# Side-chain swaps in a nanobody against ferric-chelate reductase

The target is ferric-chelate reductase (NAD(P)H): MDVEAFYKISYGLYIVTSESNGRKCGQIANTVFQLTSKPVQIAVCLNKENDTHNAVKESGAFGVSVLELETPMEFIGRFGFRKSSEFEKFDGVEYKTGKTGVPLVTQHAVAVIEAKVVKECDVGTHTLFVGEAVDAEVLKDAEVLTYADYHLMKKGKTPRTATVYFESK

The starting nanobody, numbered sequentially rather than by an antibody scheme: QVQLVETGGGLVQAGGSLRLSCATSGFILDEAYSGWYRQAPGKERELVASIYSGGSTEYADSVKGRFTISRDNAKNTISLEMNSLKPDDTAVYYCNIVLSILDPKQNWGQGTQVTVSS

Predicted complex (target, then binder):
Amino acid sequence: MDVEAFYKISYGLYIVTSESNGRKCGQIANTVFQLTSKPVQIAVCLNKENDTHNAVKESGAFGVSVLELETPMEFIGRFGFRKSSEFEKFDGVEYKTGKTGVPLVTQHAVAVIEAKVVKECDVGTHTLFVGEAVDAEVLKDAEVLTYADYHLMKKGKTPRTATVYFESK
Amino acid sequence: QVQLVETGGGLVQAGGSLRLSCATSGFILDEAYSGWYRQAPGKERELVASIYSGGSTEYADSVKGRFTISRDNAKNTISLEMNSLKPDDTAVYYCNIVLSILDPKQNWGQGTQVTVSS
Repeated sequence: MDVEAFYKISYGLYIVTSESNGRKCGQIANTVFQLTSKPVQIAVCLNKENDTHNAVKESGAFGVSVLELETPMEFIGRFGFRKSSEFEKFDGVEYKTGKTGVPLVTQHAVAVIEAKVVKECDVGTHTLFVGEAVDAEVLKDAEVLTYADYHLMKKGKTPRTATVYFESK
Repeated sequence: QVQLVETGGGLVQAGGSLRLSCATSGFILDEAYSGWYRQAPGKERELVASIYSGGSTEYADSVKGRFTISRDNAKNTISLEMNSLKPDDTAVYYCNIVLSILDPKQNWGQGTQVTVSS
């Protein structure tokens, strides 16, 4: 099995959010995609060990923030490297409250989507949540951040929209 | 298996310096998010300094200009150089590693005590 094949799958980079029992949760995810257009259905796949997974399962709702290319690494790290149960991720963060009560992070977001869960699939370590969109908004005209862009930033390389783009090892 | 071992703690007078070291094994250090946290008695654990896989750093406001985080990938070590120490810096200091933003399991060392006397 050539494991390099799995790295050829393309992903965006997103913040997935939810709320349960008065606690806001959020995390970085790359496993977000649209399933259908009528009705609009969005899939997110979250690790069962994450606070956000449990908040989505309990509340039946989630938010998705589509990150802009220029999102700083420290902002990504706030949602990607820290646990919601041990840290107030939303303190000082621009967000709005959705129709379902979930937070929708607007800071560094090109768009936000809010969904109600209509189906879930247990895939072992993760749950695949399918939500029907109840709201969506484009916030700015900017290039989106991809998981590939994040890997370039992680290695200290220029994102793909800079004048010079190259891969280095 | 991820292993993290902190050393370098101890007792120091206010205004003094210490260098903490975290020996790492069981993963590729230059691909990880690395940090130092501290926990004073009766307080929550707080981030002190972090270093991302790309080398950029972040510091708590309370330690900016006094503390420096560094990483030596060849020696598999993460260091925290602490200068101009204050009694308020007294805490157990923990090394922290997160390997993936997509599944951010926190990995912690055992901690090393730093005590700053007035």

All structures and binding outcomes here are computed predictions, and none has been measured.

## CDR1 and CDR2 around the target's Phe81

Trial 1 swaps Y52L in CDR2 and is predicted to bind worse than the parent, meaning the best design so far. Tyr52 lies against the target's Met73, Glu74 and Phe81, while the leucine version cannot be placed reliably. A broad ring probably spans that surface better than a short branched chain.

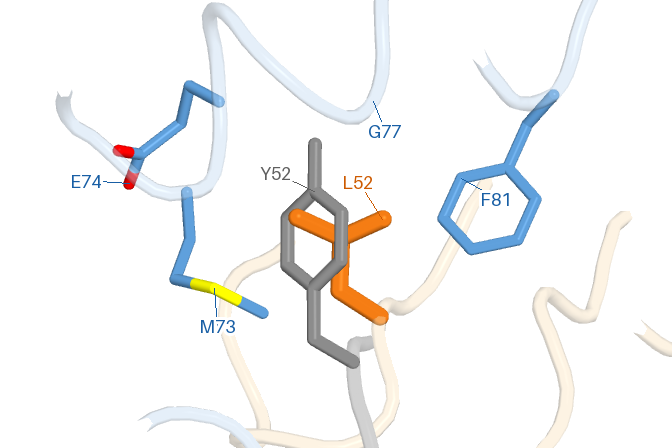
Y52L beside the target's Met73, Glu74, Gly77 and Phe81, with the old side chain gray, the new one orange and target residues blue. Only one of the repeated predictions is pictured each time, with dashes for its possible hydrogen bonds; the description keeps to bonds found in a majority of the models.

Trial 2, Y33F in CDR1, leaves predicted affinity about the same. Both rings rest on the target's Phe81, so the hydroxyl seems to matter little in this parent, which stays.

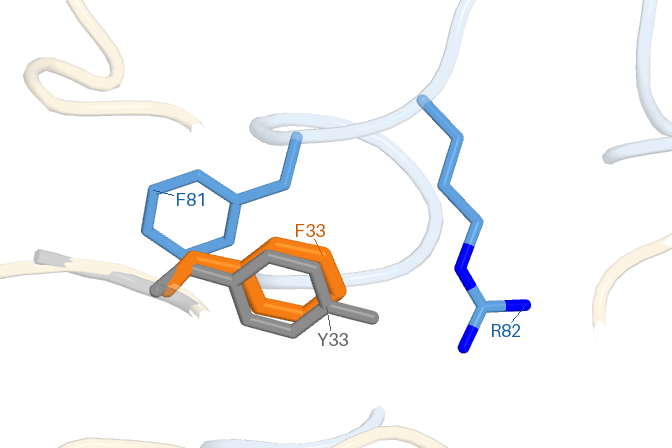
Y33F with the target's Phe81 and Arg82.

## The CDR3 tip

In trial 3, I101V makes no real difference to predicted binding and is not kept. Ile101 sits among the target's Leu13, Ile28, Gly80, Phe81 and Tyr150, a largely hydrophobic pocket. The shorter valine lets go of Leu13, but the binder's Leu102 picks up Ile28, which may compensate.

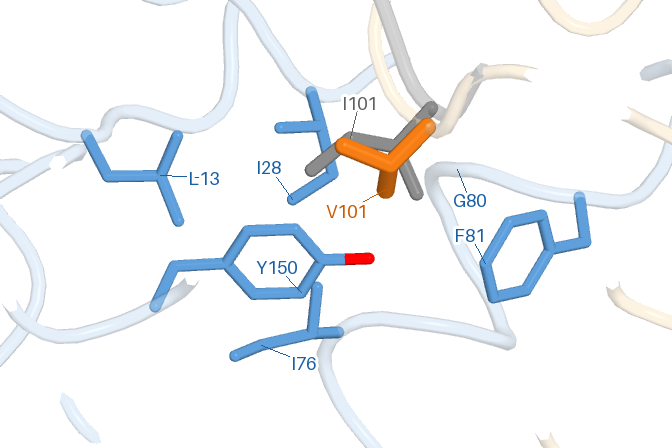
I101V among the target's Leu13, Ile28, Ile76, Gly80, Phe81 and Tyr150.

Trial 4, I101L, is predicted to improve binding and becomes the parent. Leucine keeps all of isoleucine's contacts and also reaches the target's Ile76. The two are the same size, so shape is the likely reason: leucine branches farther from the backbone.

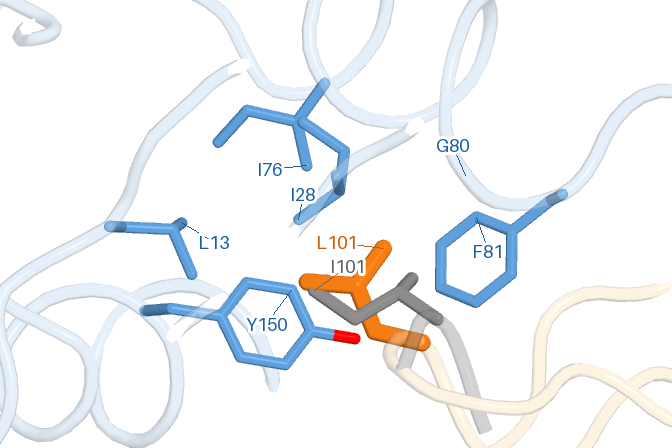
I101L among the target's Leu13, Ile28, Ile76, Gly80, Phe81 and Tyr150.

## CDR1 and CDR2 along Phe81, Arg82 and Lys154

Trial 5 puts Y33K into CDR1, for a large predicted loss. The ring that rested on the target's Phe81 is gone, and no dependable binding arrangement emerges. Lysine is flexible and positive, plausibly a poor match for an aromatic patch next to the target's Arg82.

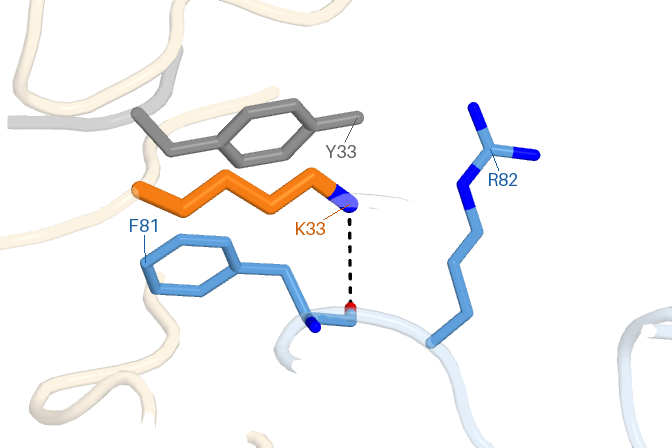
Y33K with the target's Phe81 and Arg82.

With E58Q in CDR2, trial 6 is predicted to bind worse. Glu58 only grazes the target's Glu74 and Arg82. Glutamine grazes Glu74 alone, while the binder's Tyr37 gains a hydrogen bond to Arg82. These marginal changes do not explain the result.

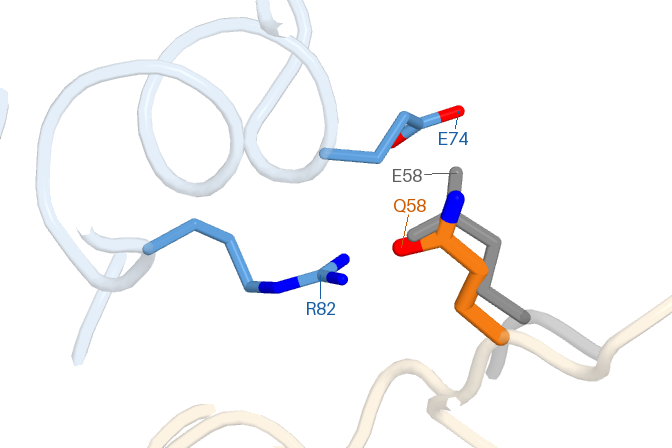
E58Q with the target's Glu74 and Arg82.

Predicted affinity decreases with Y33V in trial 7. Tyrosine's contact with the target's Phe81 gives way to an uncertain placement of the binder. Valine is hydrophobic but may be too short to replace a ring.

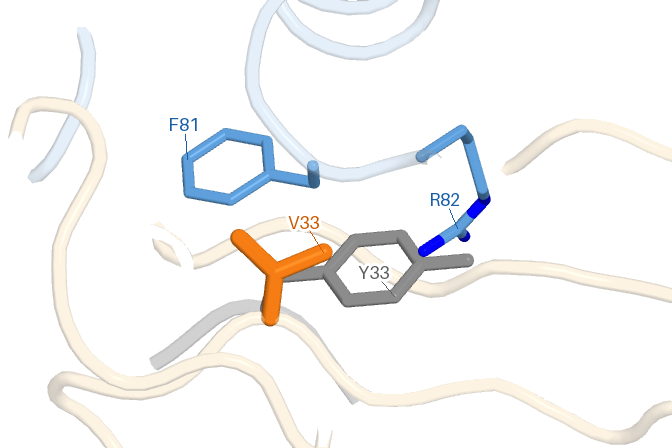
Y33V with the target's Phe81 and Arg82.

Trial 8, S53P in CDR2, gives a predicted gain and is carried forward. Ser53 touches the target's Lys154 and hydrogen-bonds to its backbone. Proline gives up that bond but nestles against Met73 and Phe81 as well as Lys154. The binder's Glu31 also meets the target's Lys155, and its Leu102 meets Ile28. The extra nonpolar contact, perhaps with a stiffer loop, appears to outweigh the lost bond.

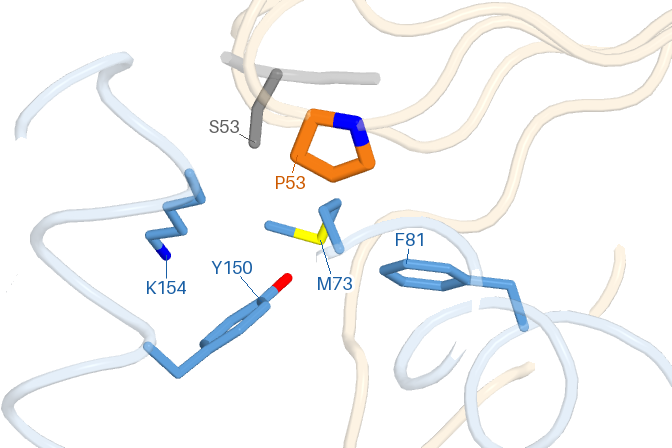
S53P with the target's Met73, Phe81, Tyr150 and Lys154.

Trial 9 repeats E58Q on the new parent, and predicted binding is essentially unchanged. Here Glu58 forms a salt bridge with the target's Arg82, whereas glutamine makes no lasting contact. The bridge seems to contribute little, though the swap offers no advantage and Glu58 stays.

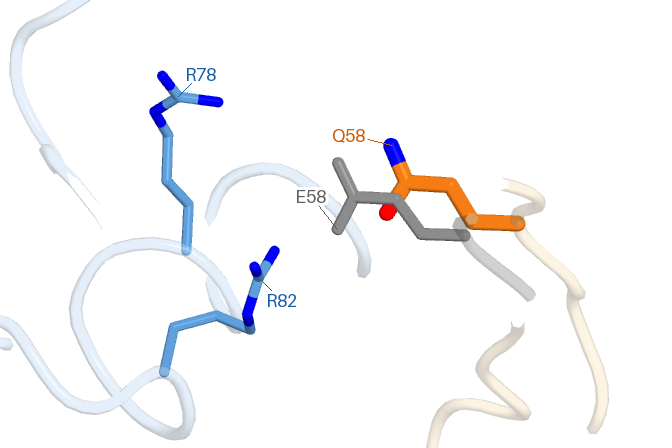
E58Q with the target's Arg78 and Arg82.

## The Gly80 to Lys83 stretch of the target

Trial 10 makes the CDR3 swap V98W, which is predicted to bind better and becomes the parent. Valine touches only the target's Phe81, while tryptophan lies along Gly80, Phe81, Arg82 and Lys83. Its wide ring system probably suits both the aromatic neighbor and the long stems of the basic residues. The binder's Tyr33 and Ser50 gain hydrogen bonds to Arg82. At the target's Asn47, packing by the binder's Pro104 replaces a hydrogen bond from its Asp103.

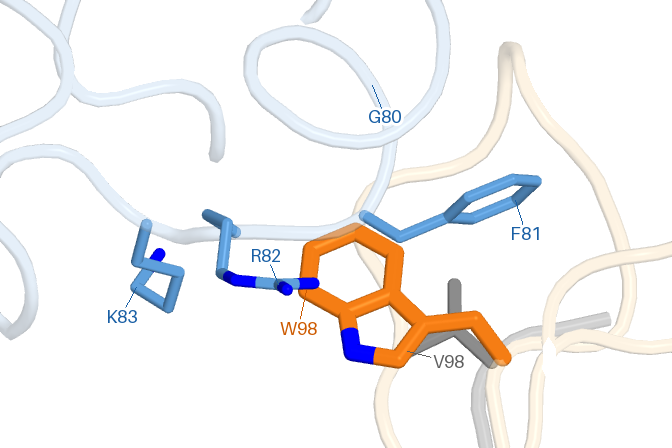
V98W along the target's Gly80, Phe81, Arg82 and Lys83.

Y33F returns in trial 11, and predicted affinity increases, so Phe33 joins the parent. Tyr33 touches the target's Phe81 and Arg82 and hydrogen-bonds to the latter. Phenylalanine keeps only Phe81, and the binder's Ser50 and Tyr52 also lose their bonds to Arg82. Lost contacts do not account for a gain, but the contrast with trial 2 shows that a swap's effect can depend on the rest of the design.

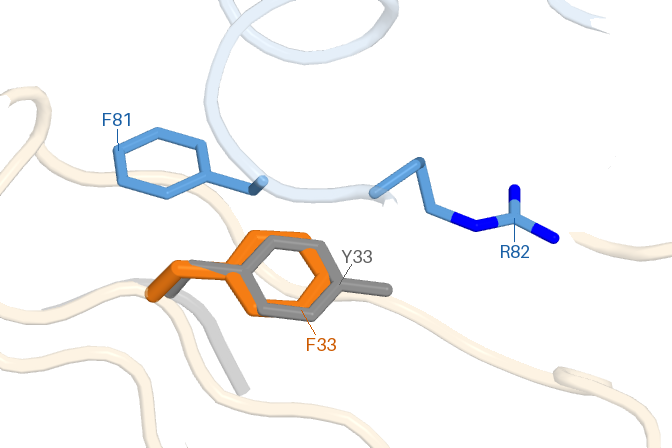
Y33F in the Trp98 background, with the target's Phe81 and Arg82.

Trial 12, W98I, is predicted to impair binding severely. Of the stretch that tryptophan covers, isoleucine retains only the target's Phe81. The binder's Pro104 also leaves the target's Asn47, Glu49 and Asn50, suggesting that Trp98 helps position the rest of CDR3. A new hydrogen bond from the binder's Tyr37 to the target's Glu86 evidently cannot make up for this.

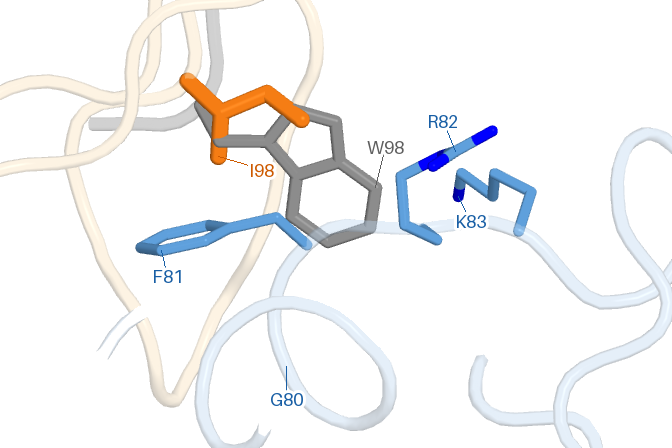
W98I along the target's Gly80, Phe81, Arg82 and Lys83.

Trial 13 restores the original residue with W98V and is predicted to bind far worse. Contact again shrinks to the target's Phe81, and the binder's Pro104 loses the same partners. The starting hydrogen bonds return, from the binder's Asp103 to Asn47 and from its Gln106 to the Phe81 backbone, but they seem a poor substitute for tryptophan's coverage.

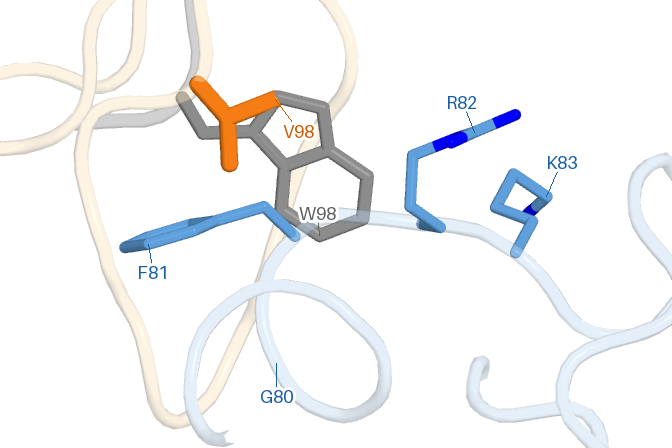
W98V along the target's Gly80, Phe81, Arg82 and Lys83.

## The CDR2 turn and the neighboring CDR1 site

In trial 14, G54E brings a predicted loss. Gly54 makes a backbone-to-backbone hydrogen bond with the target's Lys154. Glutamate preserves it and touches Met73 and Lys154, but puts negative charge near the target's Glu74. The binder's Pro53 loses Met73, while its Glu58 gains a salt bridge to Arg82. Repulsion and crowding may both contribute.

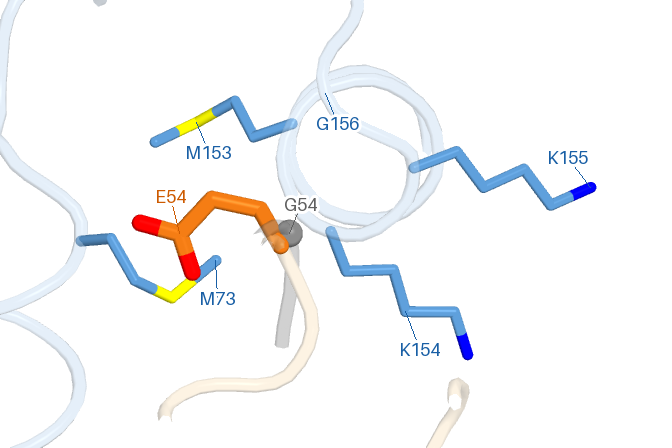
G54E with the target's Met73, Met153, Lys154, Lys155 and Gly156.

Predicted affinity drops sharply with F33L in trial 15. Leucine still touches the target's Phe81. The binder's framework residue Leu47 loses contact with Arg82, while its Ser50 gains a hydrogen bond there. These shifts say little about why the drop is so large, but together with the lysine and valine results it suggests that position 33 needs an aromatic ring.

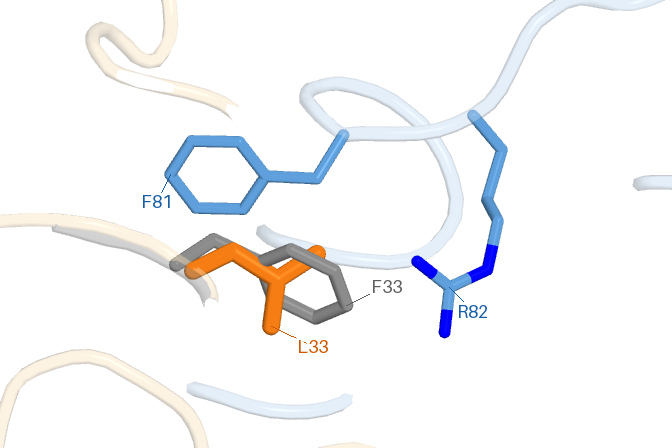
F33L with the target's Phe81 and Arg82.

Trial 16, G54L, is predicted to bind much worse. Leucine reaches the target's Met73 and Met153 but loses glycine's backbone bond to Lys154. The binder's Glu31 loses its salt bridge to that lysine and its Pro53 again leaves Met73, although its Glu58 pairs with Arg82. Since both a charged and a nonpolar replacement fare worse, this turn probably needs glycine's small size or backbone freedom.

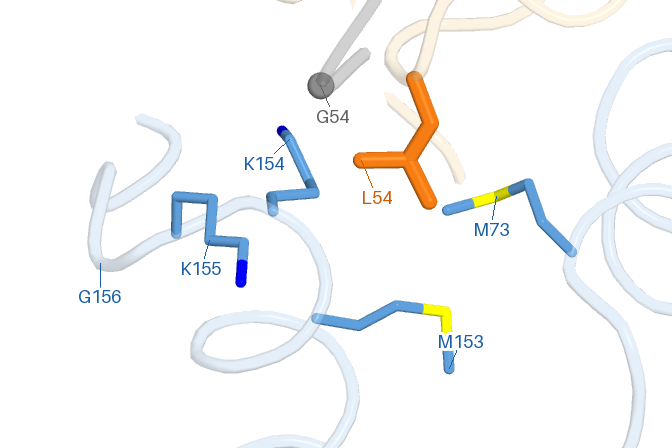
G54L with the target's Met73, Met153, Lys154, Lys155 and Gly156.

## What the predictions favor

The best design comes from trial 11 and carries Y33F, S53P, V98W and I101L. It has a confidently modelled interface and is predicted to bind far better than the start.

Its sequence is: QVQLVETGGGLVQAGGSLRLSCATSGFILDEAFSGWYRQAPGKERELVASIYPGGSTEYADSVKGRFTISRDNAKNTISLEMNSLKPDDTAVYYCNIWLSLLDPKQNWGQGTQVTVSS

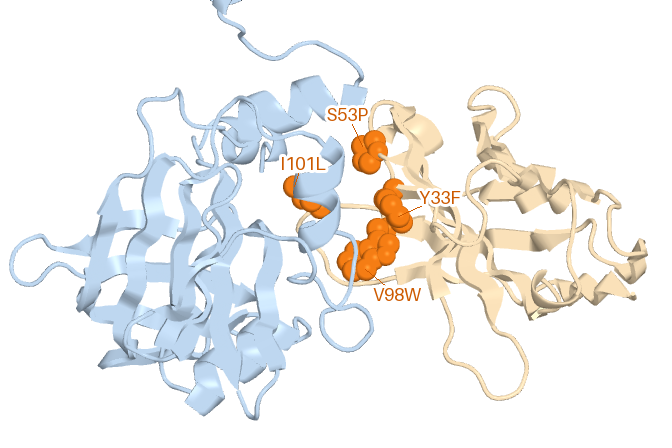
The whole final complex, with the target pale blue, the binder pale orange and side chains that differ from the start as orange spheres.

The predictions favor surrounding the target's Phe81 with rings and well-fitted hydrophobic side chains. On the binder, that means phenylalanine at 33, tyrosine at 52, proline at 53 and tryptophan at 98, the last covering the target's Gly80 to Lys83. Leucine at 101 suits the pocket that includes the target's Leu13, Ile28, Ile76 and Tyr150. The binder's Leu102 and Pro104 extend that contact, though neither is varied here.

Around the edge, the models favor glycine at 54, bonded to the backbone of the target's Lys154. The binder's Glu31, also untested, pairs with Lys154 and Lys155. Glutamate at 58 is worth keeping, but its salt bridge looks dispensable.

The swaps to avoid, by these predictions, are nonaromatic residues at 33, leucine at 52, small branched residues at 98, and bulk or negative charge at 54. An added hydrogen bond or salt bridge is a poor reason to give up close packing on this target.